The target is a YdhG-like domain-containing protein from Gammaproteobacteria. Its site consists mainly of strands and loops, where tyrosines and methionines lie beside basic side chains.

Target sequence: MVDNKTQPTQNSVLDFVETIVHKQRKADALELLDIFADVTKQQAVLWGSIIGYGTYSYQTADKKTHQSMRTGFSPRKQNLALYIMVGFNEFEEKMQQLGKYKTGKSCLYINKLSDVDQQVLRELIQLSLDEMARRYPICVKQDV

Starting minibinder, 63 residues: QSVQEMLAEVRQIAAESGSPDVQEVLRQYEEFLAQEEDDEWWTKREFAEDALMEARWYAAVNQ

The binder initially met this surface chiefly through helix 3, with help from the preceding loop and helix 2. All structures and binding changes described here were predicted computationally rather than measured.

The first trial, Y58T in binder helix 3, ranked lower than the starting design. The tyrosine had rested against target K105 and hydrogen-bonded to S106. Threonine may have been too short to fill that space, although the variant could not be placed reliably.

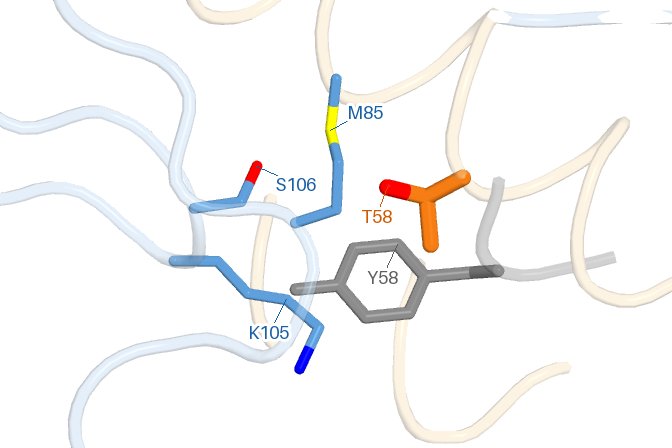
Binder edit Y58T, with the old side chain gray, the new one orange, and target M85, K105 and S106 blue. Each close-up shows one of several predicted models, with close polar atoms joined by dashes; the text follows the consensus of the predictions, so the two can differ.

E46L/W57L brought a predicted loss. Binder E46 had touched target R76, while W57 lay among target Y56, M85, M132, Y136 and C139 and hydrogen-bonded to the M85 backbone. Removing the broad indole was plausibly costly, but the paired edits and an uncertain pose left the cause open.

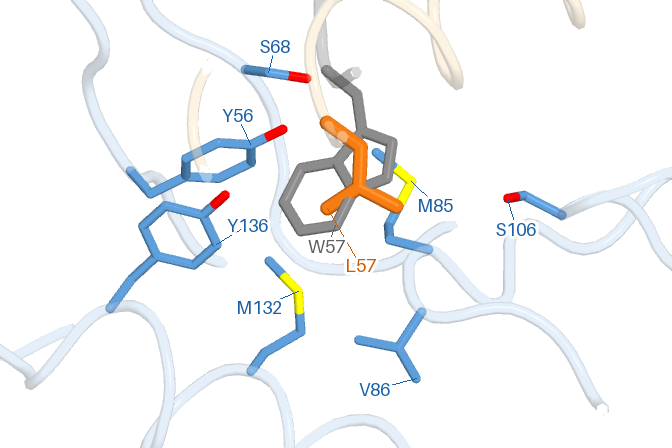
Binder edit W57L among target Y56, M85, M132 and Y136.

The D50E/Y58W variant was predicted to bind more weakly. Binder D50 had formed a salt bridge with target R76 and a hydrogen bond with Y83. A longer acid there, or a larger ring beside target K105, might have fitted poorly; no dependable pose distinguished these possibilities.

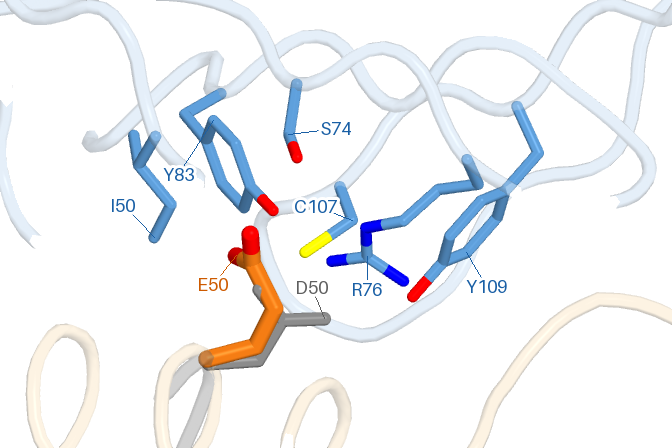
Binder edit D50E, laid onto the earlier pose, near target R76, Y83 and Y109.

R56W also ranked lower. The binder's arginine had only grazed target Y58, and the variant's placement was uncertain, so the contacts did not explain the result.

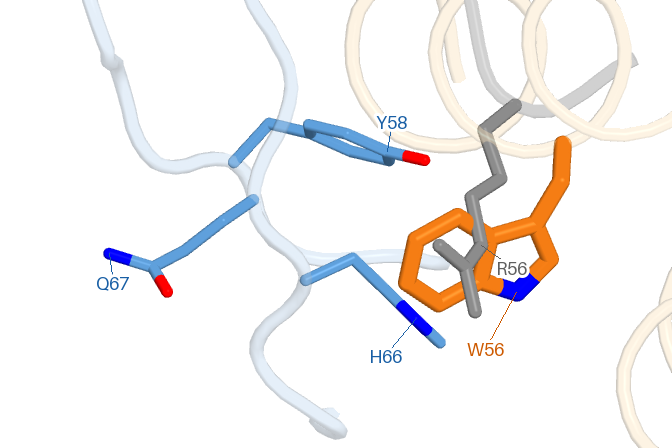
Binder edit R56W, laid onto the earlier pose, near target Y58, H66 and Q67.

W41Y/M53F produced a large predicted gain and became the current lead. In the binder's loop, W41 had leaned on target K102; Y41 also reached Y101, Y109 and N111 and made a backbone hydrogen bond to N79. On helix 3, F53 kept methionine's contacts with target Y83 and M85 and added I50 and M69, suggesting that a rigid ring filled this hydrophobic patch better. Binder D39 also gained a salt bridge to target K102. Neither edit could be credited alone.

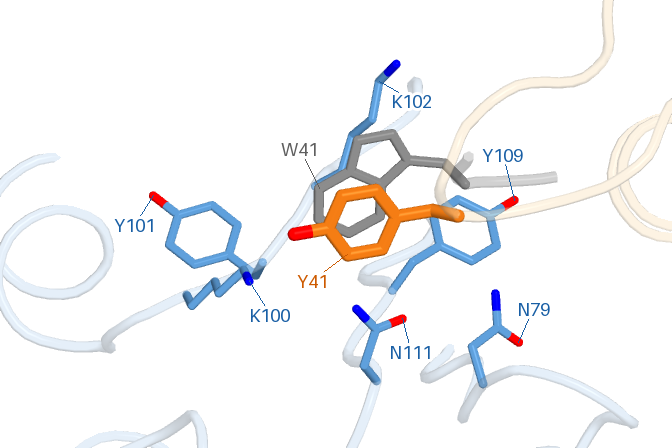
Binder edit W41Y, with the old binder laid onto the new pose, near target N79, Y101, K102 and Y109.

D21R/E46D ranked below this lead. Binder D21 had paired with target K105, whereas arginine, carrying the same charge as lysine, found no lasting partner. Binder D46 formed a salt bridge with target R76, but the pose shifted and the bridge from binder D39 to target K102 disappeared. The new ion pair apparently did not repay those lost.

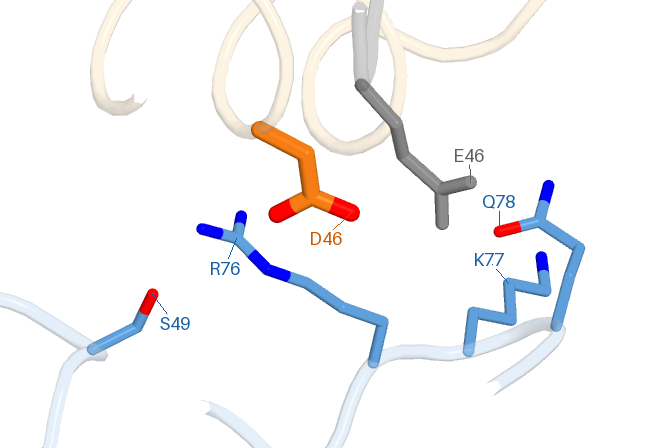
Binder edit E46D beside target S49, R76 and Q78.

E54A/A60G left the ranking essentially unchanged and was not kept. Binder position 54 gave up hydrogen bonds to target S106 and packing against C107, while G60 scarcely reached target Y58. Either those contacts contributed little overall, or a new salt bridge between binder E40 and target K100 compensated.

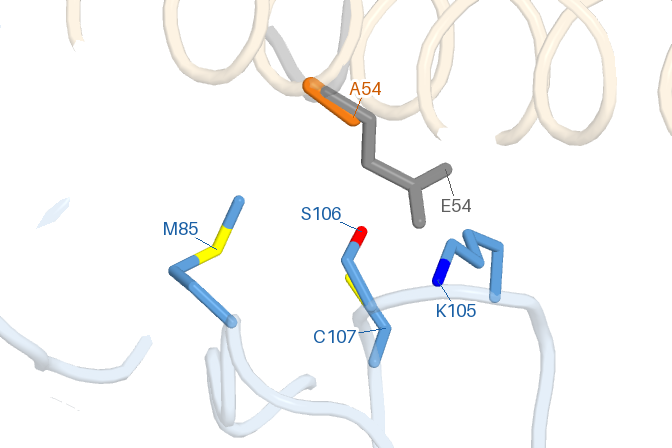
Binder edit E54A beside target M85, S106 and C107.

With D50N, the binder was predicted to bind more weakly. Its aspartate had engaged target R76 through a salt bridge and Y83 and Y109 through hydrogen bonds. The similarly sized but neutral amide retained only Y83, and the pose shifted, suggesting that the charge helped hold helix 3 in place.

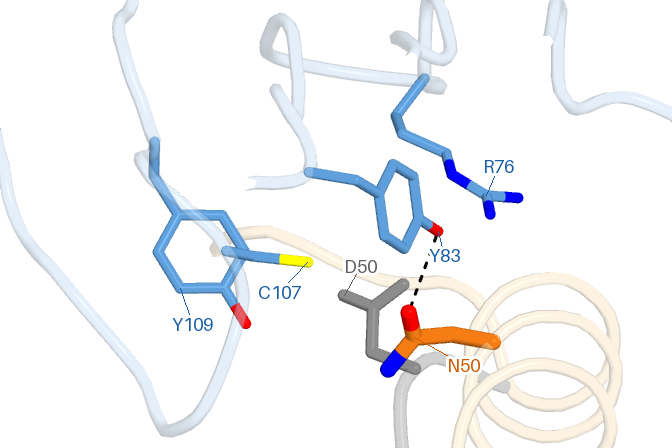
Binder edit D50N among target R76, Y83, C107 and Y109.

Q28E, in binder helix 2, gave a predicted loss. Glutamine had lain against target K105 and hydrogen-bonded to its backbone; glutamate made no persistent contact, and the binder moved. An amide can donate a hydrogen bond where a carboxylate cannot, which may explain why a nearby lysine was not enough to favor the acid.

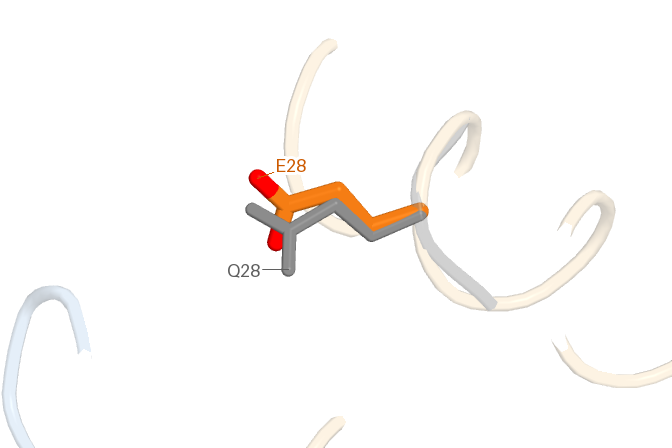
Binder edit Q28E, with the old binder laid onto the new pose and no target residue close enough to draw.

Y58H/Q63I ranked far lower. The binder's tyrosine had contacted target M85, K105 and S106, but histidine made only a hydrogen bond to S106. At the binder's end, I63 still touched target T60 but lacked glutamine's bond to the Q59 backbone. Either loss could have contributed.

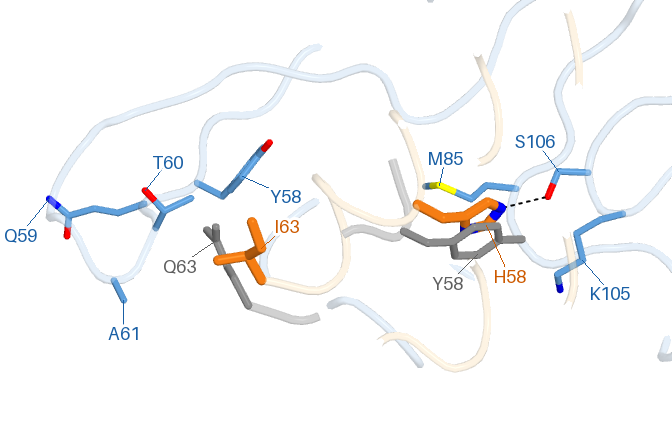
Binder edits Y58H/Q63I with target Q59, T60, M85, K105 and S106.

F53A/Y58P caused a large predicted loss. Alanine removed the ring that had covered target I50, M69, Y83 and M85, and proline removed the one beside target K105. Proline may also have distorted helix 3, though no reliable pose was available to separate these effects.

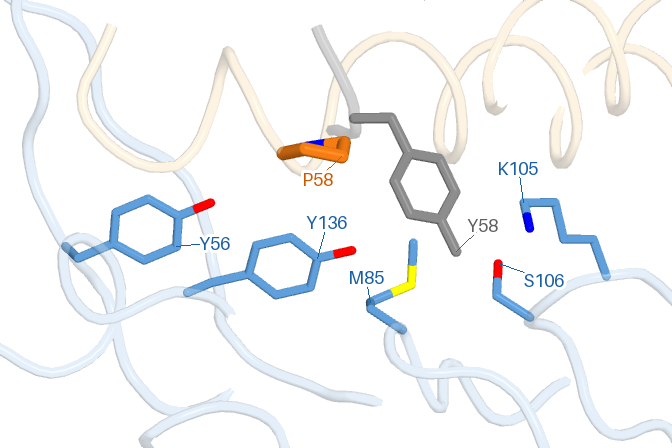
Binder edit Y58P, laid onto the earlier pose, near target M85, K105 and S106.

The Y29L/E54I variant was predicted to bind more tightly and became the current lead. Binder I54 exchanged glutamate's hydrogen bonds to target S106 for packing against M85, S106 and C107, a plausible match between a nonpolar side chain and sulfur-containing neighbors. Binder position 29 had no stable target contact before or after, but an indirect contribution remained possible.

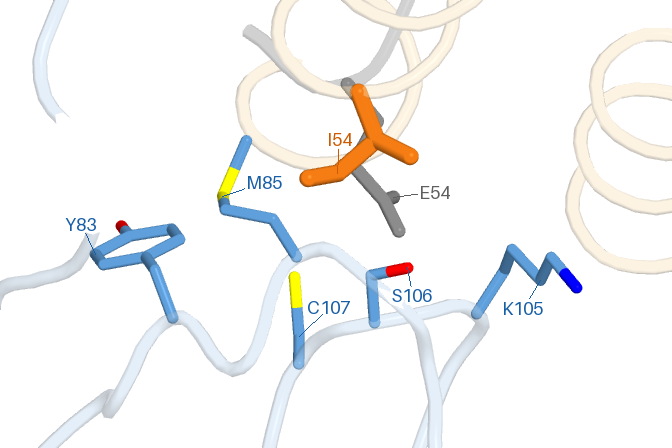
Binder edit E54I against target M85, S106 and C107.

I54L ranked far below the new lead. Leucine still touched target S106 and C107 but lost M85. Because the two side chains are isomers, shape probably mattered more than hydrophobicity alone. The lost contact hardly explained so large a drop, however, since alanine had been tolerated in an earlier pair of edits.

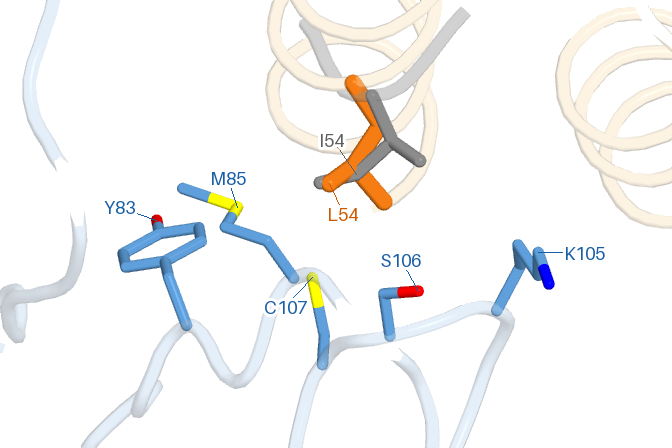
Binder edit I54L near target M85, S106 and C107.

Y58F was neutral in the ranking, and the lead kept its tyrosine. Phenylalanine stayed against target K105 while giving up hydrogen bonds to S106 and the M85 backbone. Together with the lower-ranked threonine, tryptophan, histidine and proline variants, this suggested that the size and shape of the ring mattered more than its hydroxyl.

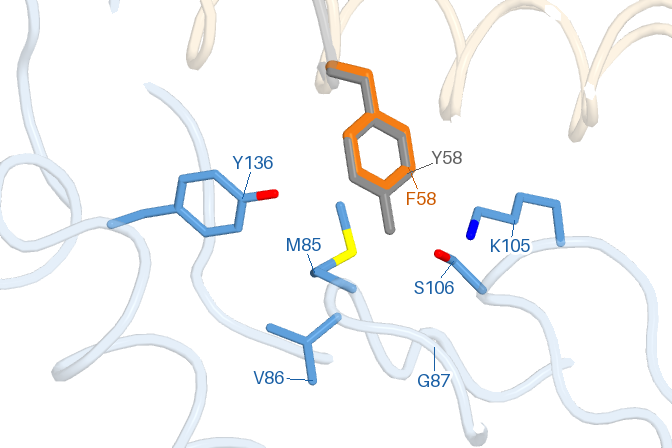
Binder edit Y58F beside target M85, K105 and S106.

W42V yielded a large predicted gain and was carried forward. In the preceding lead, this loop tryptophan had no consistent target contact, whereas valine nestled against target K102 and Y109. Binder E24 and F32 also gained contacts with target K105 and K102, respectively, and binder E46 hydrogen-bonded to target N79. The compact side chain may have let the loop and its neighbors settle closer.

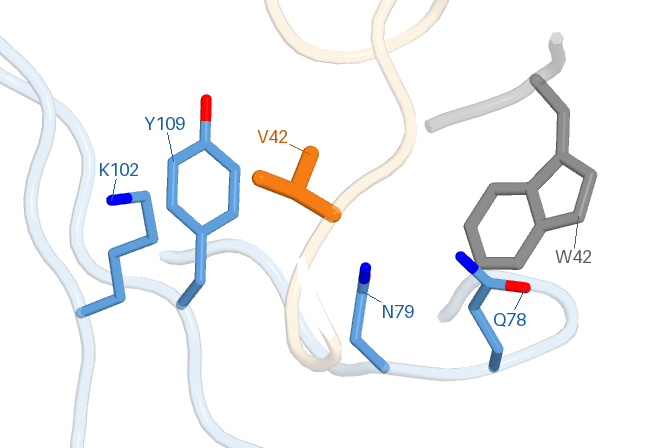
Binder edit W42V, with the old binder laid onto the new pose, near target N79, K102 and Y109.

The D50Q variant was predicted to bind much more weakly. Glutamine preserved packing against target Y83, C107 and Y109 and the hydrogen bond to Y109, but lost the R76 salt bridge and the bond to Y83. Binder E49 paired with target R76 instead, apparently an inadequate substitute for a charge at position 50.

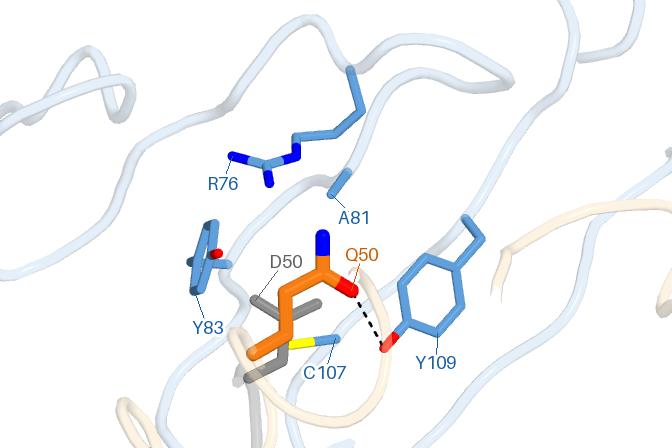
Binder edit D50Q among target R76, Y83, C107 and Y109.

The best design overall carried Y29L/W41Y/W42V/M53F/E54I. It ranked far higher than the start, and its interface was predicted with confidence.

Final sequence: QSVQEMLAEVRQIAAESGSPDVQEVLRQLEEFLAQEEDDEYVTKREFAEDALFIARWYAAVNQ

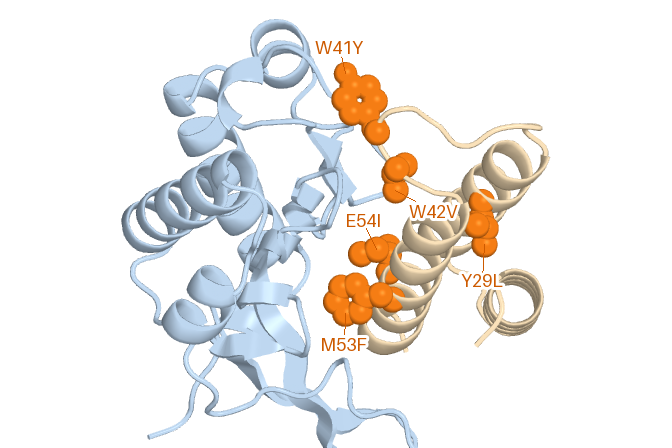
The whole final complex, with the target pale blue, the binder pale orange and the side chains that differ from the start as orange spheres.

For this target, the predictions favored a helix 3 that combined a short acid with closely fitted hydrophobic groups. Binder D50 linked target R76, Y83 and Y109, while binder F53, I54 and W57 gathered around target M85, and either tyrosine or phenylalanine at binder position 58 met target K105. In the binder's loop, Y41 and a compact V42 suited the surface around target K102 and Y109. On binder helix 2, the acid D21 and the amide Q28 held target K105 by its charge and its backbone. The evidence for binder positions 21, 41, 53 and 57 came only from paired edits and was less certain.

The predictions disfavored neutralizing binder D50, placing an acid at 28, exchanging isoleucine for leucine at 54, putting tryptophan at 42 or 56, and trading the six-membered aromatic ring at 58 for a small side chain.